Engineer: The target is a DUF5678 domain-containing protein from Thermoplasmatales.

Target sequence: MENVALPDDVINSFKKFKNNYEAANKMYSELKDHKGEYVAIDNGKVKGYTETYEDALEKYGNIEGVFIELITDENILWIL

Starting nanobody: EVQLVESGGGLVQAGGSLRLSCVASGITVGSFFLAWYRQPPGNERDWVATIFQFFTHYADSVKGRFTVSRDNAKNTLYLQMNSLEPEDTATYYCWDVLRHIWGQGTLVTVSS

Co-folded model of the target and the binder:
Amino acid sequence: MENVALPDDVINSFKKFKNNYEAANKMYSELKDHKGEYVAIDNGKVKGYTETYEDALEKYGNIEGVFIELITDENILWIL
Amino acid sequence: EVQLVESGGGLVQAGGSLRLSCVASGITVGSFFLAWYRQPPGNERDWVATIFQFFTHYADSVKGRFTVSRDNAKNTLYLQMNSLEPEDTATYYCWDVLRHIWGQGTLVTVSS
Repeated sequence: MENVALPDDVINSFKKFKNNYEAANKMYSELKDHKGEYVAIDNGKVKGYTETYEDALEKYGNIEGVFIELITDENILWIL
Repeated sequence: EVQLVESGGGLVQAGGSLRLSCVASGITVGSFFLAWYRQPPGNERDWVATIFQFFTHYADSVKGRFTVSRDNAKNTLYLQMNSLEPEDTATYYCWDVLRHIWGQGTLVTVSS
């Protein structure tokens, strides 16, 4: 089966997301102080925290490649 | 080991709707970078839609008619196809982008 290309804008969006996901892993010690909240990360930096996923999407969901996730007691392991 | 199994294909009349499912097995991690592709008879595979996290992207030919979604609890990717046209006739495949794993495909035939 041939490799099938994805559109460049999809690939670029994913690369931004991946950078933000990796940044989240590196700052886990800071993030765990916000247990129970959602974090939004863009350009490798925290943009903010919200109480609900819906609030995070409203505030940050239009940022291409933004990483949004719930902060829990368990180490957040993003395997992407 | 990741495996993808598509289902939900069939014969449908133009203007109709159909929902495809892609069930992932052998993986329990939450983040999937998944795509739908289709292969019309006698043609190459064409990209249809992608999803990662909450970001979705669609080919122009299906925008407004097709919606990709997923249910993480069921490890299932969906493709809701509305306002189907004969040109949508194809074998539809789901694809795990990062692991390069394809499903077997499910045939959709849209009659006029």

Analyst: All structures and binding outcomes here are computed predictions, not measurements.

Engineer: Numbering each chain sequentially, the first design makes F54Y and F55Y in CDR2. Binder Phe54 rests on target Leu57, Gly61 and Ile68, and binder Phe55 on target Glu64, Gly65 and Val66. What happens?

Analyst: It is expected to be a weaker binder, so the start remains the parent. Binder Tyr54 keeps the same neighbours, while Tyr55 hydrogen-bonds to the target backbone at Ile63, Gly65 and Val66. Those bonds may not repay the cost of taking hydroxyls out of water.

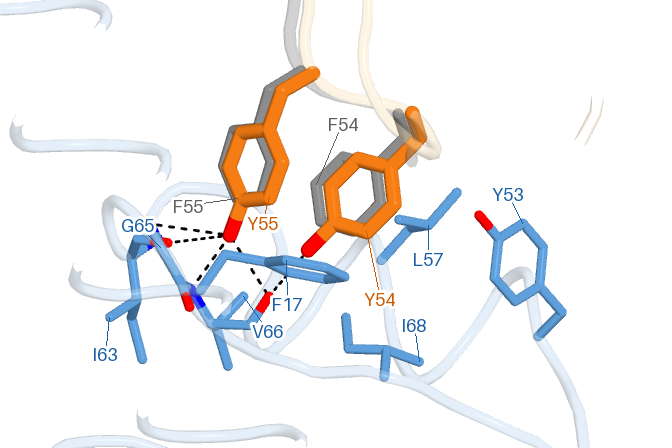
F54Y and F55Y near target Leu57, Ile63, Gly65, Val66 and Ile68, with old side chains gray, new ones orange and target residues blue. Throughout, dashed lines are the polar contacts of just the one model drawn; some don't hold up in repeat predictions, and the text doesn't count them.

Engineer: What about T50L, F54Y, F55D and H100G? Besides those two phenylalanines, the binder gives up Thr50, on target Val10, and His100, which has no steady contact.

Analyst: This is expected to be a weaker binder. The pose moves, binder Asp55 finds no lasting partner, and several contacts with target Leu6 and Val10 disappear. Target Glu64 may repel the aspartate, though that substitution is not isolated.

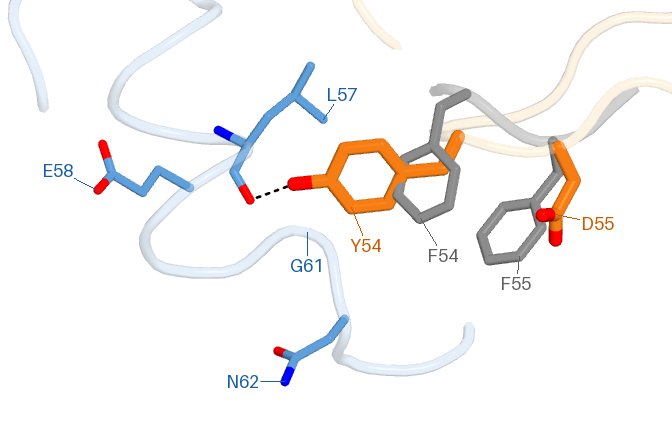
F54Y and F55D near target Leu57, Glu58, Gly61 and Asn62, with the old binder overlaid on the new pose.

Engineer: And H100D alone, at that unengaged CDR3 histidine?

Analyst: Predicted binding is about the same, and the parent stays. Binder Trp95 picks up target Val4, but the aspartate has no stable contact, which may be why it matters little.

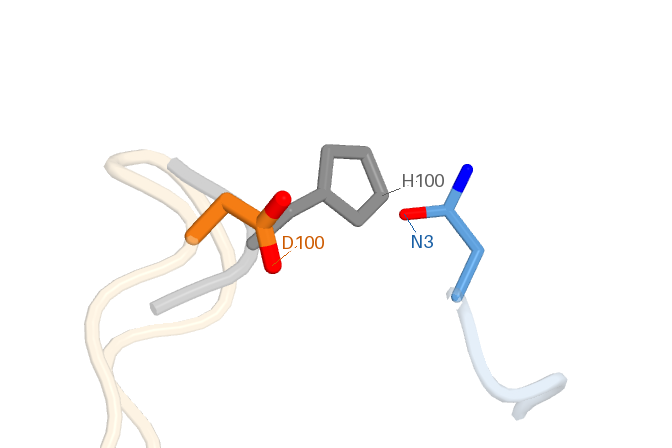
H100D with target Asn3.

Engineer: Binder Phe33 in CDR1 lies against target Leu6, Val10 and Phe14. What does F33G do?

Analyst: The result is expected to be a much weaker binder. It cannot be placed reliably on the target, so its contacts are unknown. Removing the ring probably empties a central hydrophobic site.

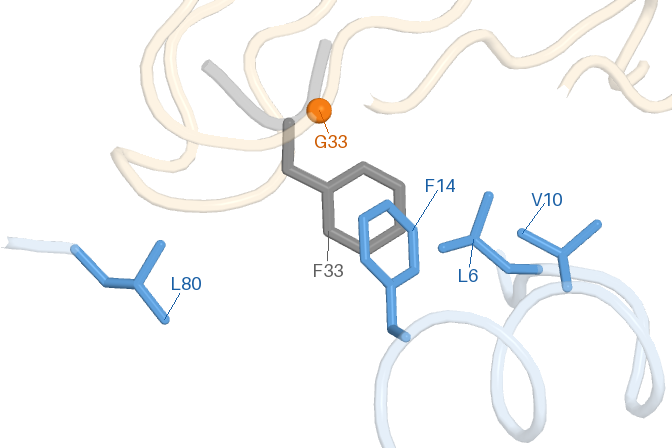
F33G with target Leu6, Val10, Phe14 and Leu80.

Engineer: Next come G30Q, F52H, F54A and F55I. Binder Gly30 has no steady partner, Phe52 covers target Ser13, Phe14 and Phe17, and binder Phe54 and Phe55 lie along the target stretch from Leu57 to Ile68.

Analyst: This design is expected to be a stronger binder and becomes the parent. In a shifted pose, binder His52 hydrogen-bonds to the backbone of target Val66, and binder Ala54 makes a backbone-to-backbone bond with target Gly61. Binder Gln30 reaches target Tyr53, and binder Ile55 meets target Asn62 and Glu64. Smaller side chains may let CDR2 settle against the target loop, but no single substitution can take the credit.

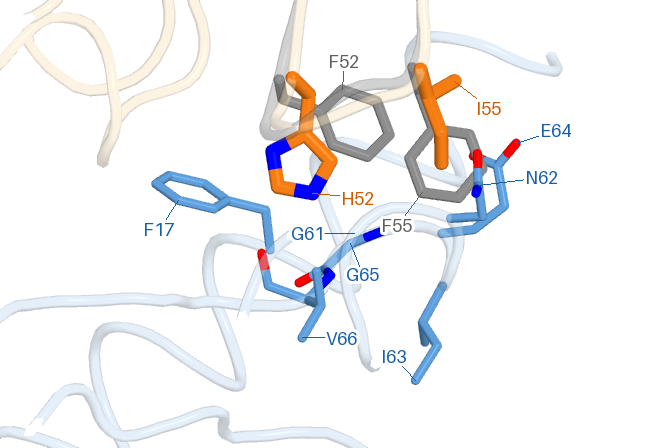
F52H and F55I near target Phe17 and Gly61 through Val66, with the old binder overlaid on the new pose.

Engineer: How about Q30Y, F33H, H52A and R99M? Binder Gln30 and His52 hold those new contacts, Phe33 now spans target Val10, Ser13, Phe14 and Phe17, and binder Arg99 grazes target Tyr21.

Analyst: That is expected to be a much weaker binder. Binder His33 retains only target Phe17, Ala52 disengages, and Tyr30 makes only glancing contacts. Losing hydrophobic cover and a backbone bond together is a plausible cause.

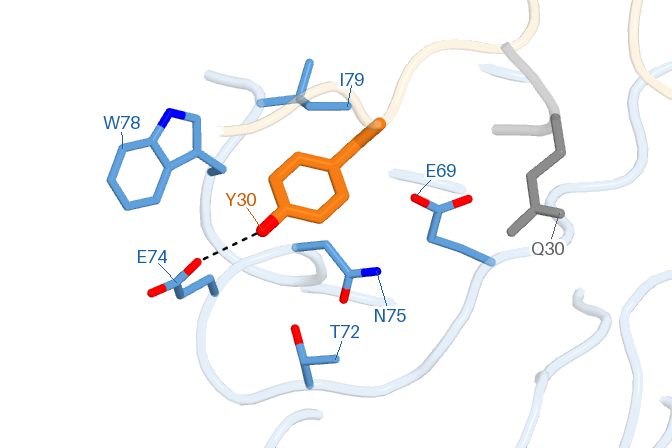
Q30Y near target Glu69, Trp78 and Ile79, with the old binder overlaid on the new pose.

Engineer: And T28W with Q30T? Binder Thr28 brushes target Glu69, and binder Gln30 leans on target Tyr53.

Analyst: Expected binding is essentially unchanged, so neither is kept. Binder Thr30 still meets target Tyr53, while the tryptophan finds no partner and apparently adds little.

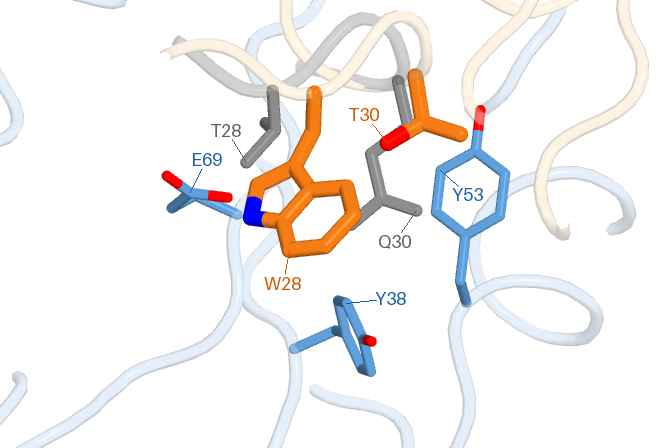
T28W and Q30T with target Tyr38, Tyr53 and Glu69.

Engineer: Consider T50S, H52G, A54N and L98Y. Binder Thr50 touches target Val10, binder His52 and Ala54 bond to the loop backbone, and binder Leu98 sits among target Phe14, Phe17, Lys18 and Tyr21.

Analyst: A much weaker binder is expected. On the binder, Gly52 loses contact, Asn54 lacks the backbone bond, Ser50 hardly reaches the target, and Tyr98 misses target Phe17. The loosened CDR2 grip is a likely contributor.

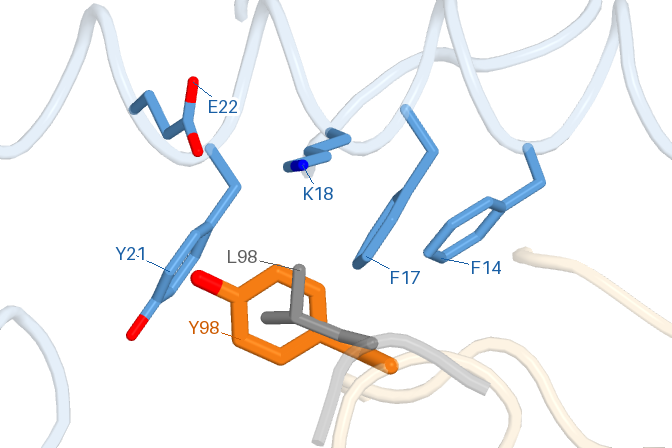
L98Y with target Phe14, Phe17, Lys18 and Tyr21.

Engineer: What does F33E do, replacing the ring over target Val10, Ser13, Phe14 and Phe17?

Analyst: It is expected to be a much weaker binder. The glutamate touches only target Phe14 and Phe17. Burying a charge there is probably costly, and like glycine it cannot supply the ring's broad nonpolar face.

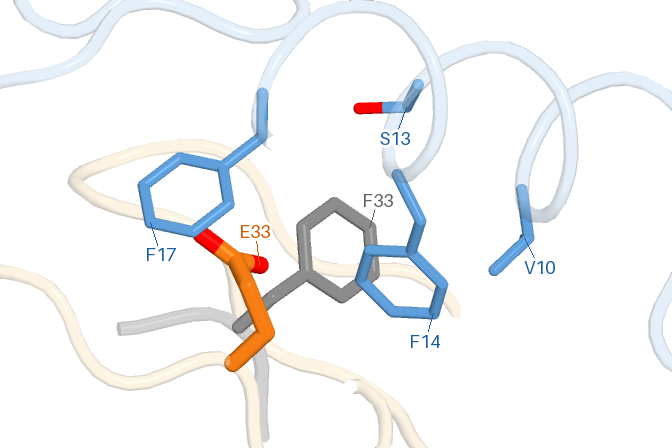
F33E with target Val10, Ser13, Phe14 and Phe17.

Engineer: What of T50Y and I55N? Binder Thr50 contacts target Val10, and binder Ile55 contacts target Asn62 and Glu64.

Analyst: The pair is expected to give a weaker binder. Binder Tyr50 stays on target Val10, but the asparagine only skims the loop. Either poorer packing at 55 or extra bulk at 50 could be responsible.

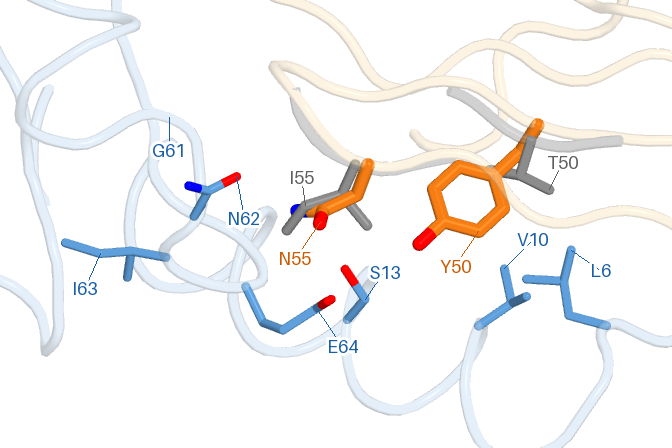
T50Y and I55N with target Val10, Asn62 and Glu64.

Engineer: Now H57R with H100D. Binder His57 rests on target Val10, and binder His100 has no regular partner.

Analyst: This one is expected to be a stronger binder, and both substitutions carry forward. Binder Arg57 keeps target Val10 and forms salt bridges with target Asp9 and Glu64, while binder Asp100 just grazes target Met1. Since H100D was neutral in an earlier parent, the arginine's pairing with these acids is the likelier cause.

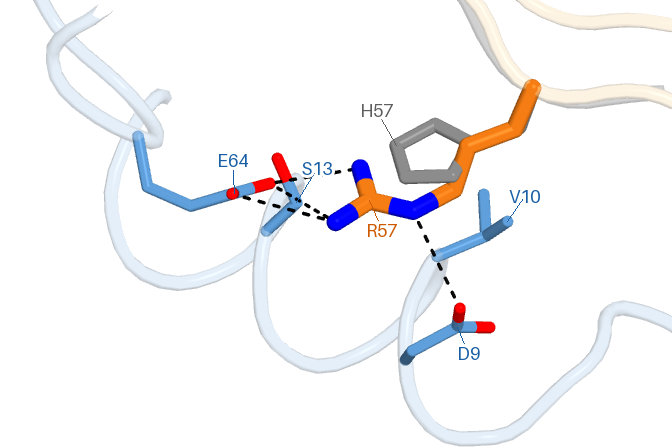
H57R with target Asp9, Val10, Ser13 and Glu64.

Engineer: Binder Phe32 lies against target Phe17 and Tyr21. How does F32S fare?

Analyst: It is expected to be a stronger binder and is the new parent. The serine makes no steady contact, and binder Ser31 loses a bond to the backbone of target Ile68. The contacts do not explain the gain.

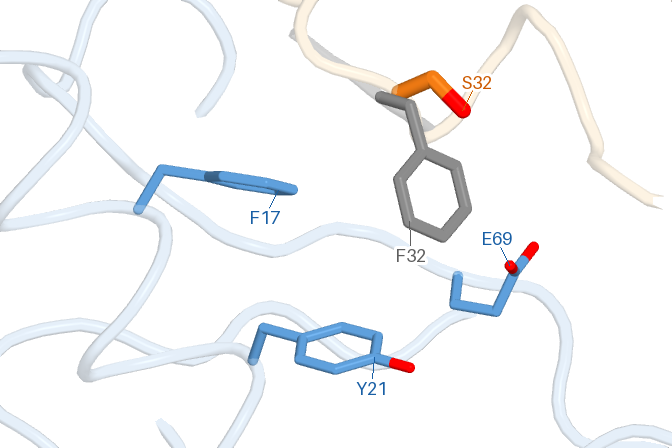
F32S with target Phe17, Tyr21 and Glu69.

Engineer: And G26R, at a CDR1 glycine with no stable target contact?

Analyst: No real change in binding is predicted, so the parent stands. The arginine also sits clear of the target, presumably too distant for its charge to help.

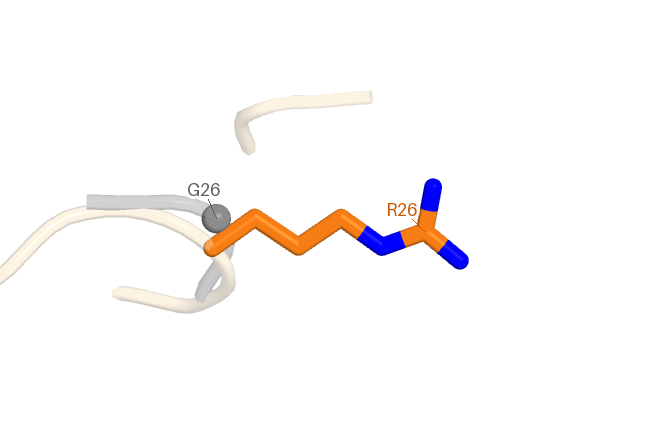
G26R, with no target residue near enough to draw.

Engineer: What about A54S and L98Y? Binder Ala54 touches target Leu57 and bonds to Gly61, while binder Leu98 contacts target Phe14, Phe17, Lys18 and Tyr21.

Analyst: A weaker binder is expected. Binder Tyr98 keeps those neighbours and hydrogen-bonds to target Glu22. Binder Ser54 keeps the backbone bond but trades target Leu57 for Asn62. The lost nonpolar contact or the larger ring may outweigh the added bond.

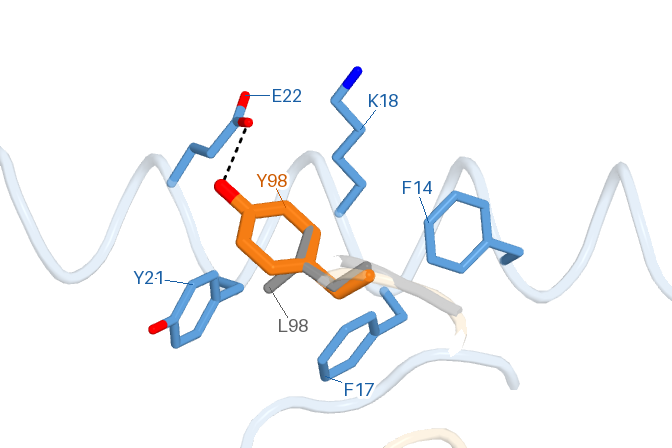
L98Y with target Phe14, Phe17, Lys18, Tyr21 and Glu22.

Engineer: How does Q30L do, where the glutamine leans on target Tyr53?

Analyst: It is expected to be a weaker binder. Leucine meets the same tyrosine, so the contacts offer no explanation. Threonine was tolerated alongside T28W, hinting that this position prefers a polar side chain.

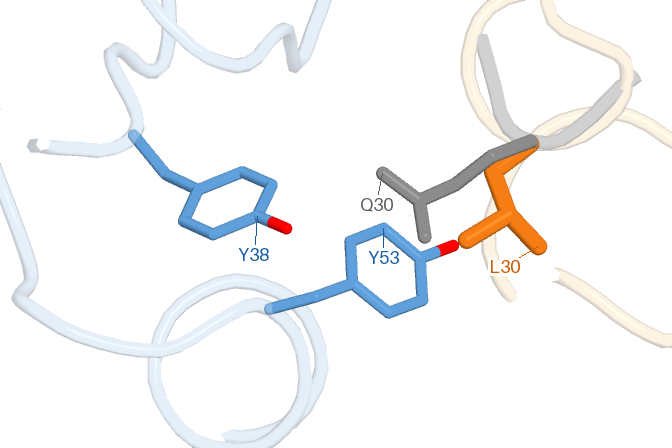
Q30L with target Tyr38 and Tyr53.

Engineer: Take F33L, I55L, L98W and D100S. Binder Phe33 and Leu98 share target Phe14 and Phe17, binder Ile55 touches target Asn62 and Glu64, and binder Asp100 brushes target Met1.

Analyst: Together they are expected to make a much weaker binder. The pose changes, neither binder Leu33 nor Trp98 reaches target Phe17, and binder Leu55 moves to target Val10. Binder His52 also loses its backbone bond, so the fit to both helix and loop probably suffers.

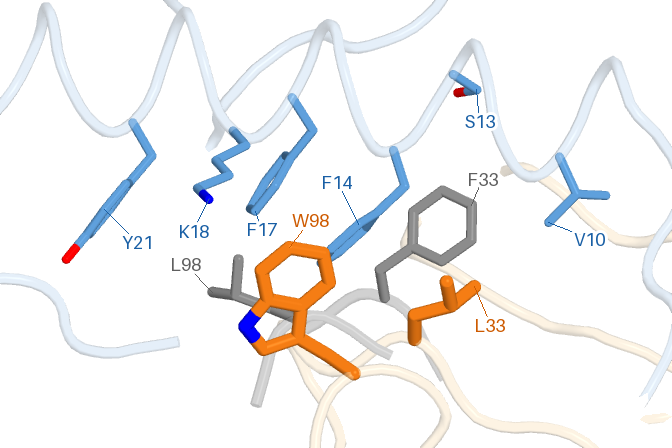
F33L and L98W with target Val10, Phe14, Phe17 and Lys18.

Engineer: And G26H, S31P, L98I and D100I? Binder Gly26 is unengaged, Ser31 hydrogen-bonds to target Glu69, binder Leu98 sits on the aromatic helix face, and binder Asp100 grazes target Met1.

Analyst: This design is expected to be a weaker binder. Proline lacks the hydroxyl for that bond, binder Ile98 touches only target Phe17 and Leu80, and binder His52 loses its bond to target Val66. Any of these could contribute.

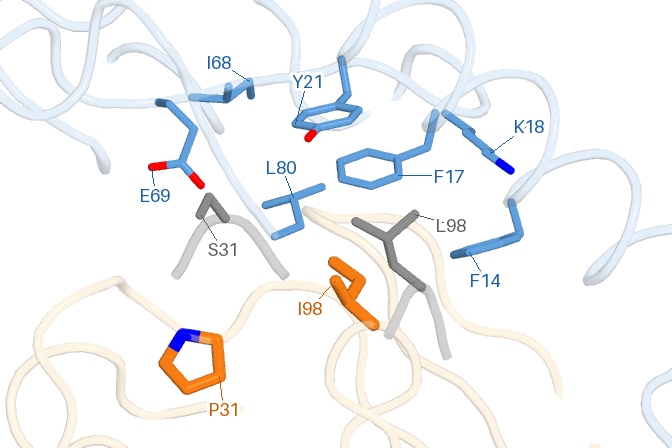
S31P and L98I with target Phe14, Phe17, Glu69 and Leu80.

Engineer: What about T50K with L98W? Binder Thr50 rests on target Val10, and binder Leu98 on target Phe14, Phe17, Lys18 and Tyr21.

Analyst: The prediction is a weaker binder. Binder Lys50 adds a hydrogen bond to target Ser13 and a salt bridge to Glu64, and the tryptophan keeps leucine's neighbours. However, binder Arg57 no longer packs against target Asp9. The lysine may compete with that arginine, or the tryptophan may be too bulky.

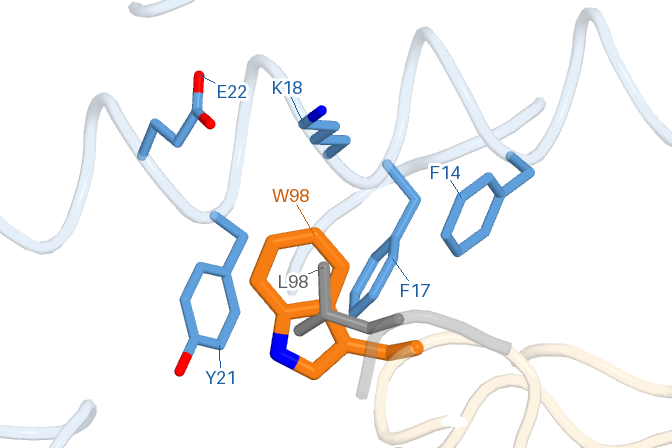
L98W with target Phe14, Phe17, Lys18 and Tyr21.

Engineer: Which design is best overall?

Analyst: The one carrying G30Q, F32S, F52H, F54A, F55I, H57R and H100D. It is expected to be a much stronger binder than the start, and its interface is modelled with confidence.

Final sequence: EVQLVESGGGLVQAGGSLRLSCVASGITVQSSFLAWYRQPPGNERDWVATIHQAITRYADSVKGRFTVSRDNAKNTLYLQMNSLEPEDTATYYCWDVLRDIWGQGTLVTVSS

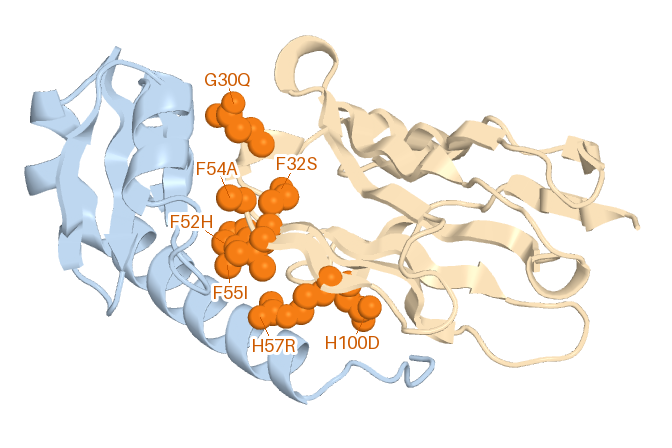
The whole final complex, with the target pale blue, the binder pale orange and side chains that differ from the start as orange spheres.

Engineer: What does this target want from a binder?

Analyst: The predictions favor hydrophobic cover for the target helix bearing Val10, Phe14, Phe17 and Tyr21, supplied by binder Phe33 and Leu98. The evidence is clearest for Phe33, since Leu98 was only replaced alongside other substitutions. Binder Tyr37, Trp47, Trp95 and Trp102 hold the target segment from Val4 to Pro7, though none was varied.

Along the target loop from Gly61 to Val66, they favor backbone hydrogen bonds from binder His52 and a small Ala54, with nonpolar Ile55 beside them. They also favor a long, positive Arg57 on the binder to bridge target Asp9 and Glu64, a compact Thr50, polar residues at binder positions 30 and 31, and serine over phenylalanine at 32.

They disfavor shrinking or charging binder position 33 and, in combined substitutions, stripping the side chain from 52 or putting large rings at 98. Added hydrogen bonds do not ensure stronger predicted binding, and lone substitutions away from the interface change little.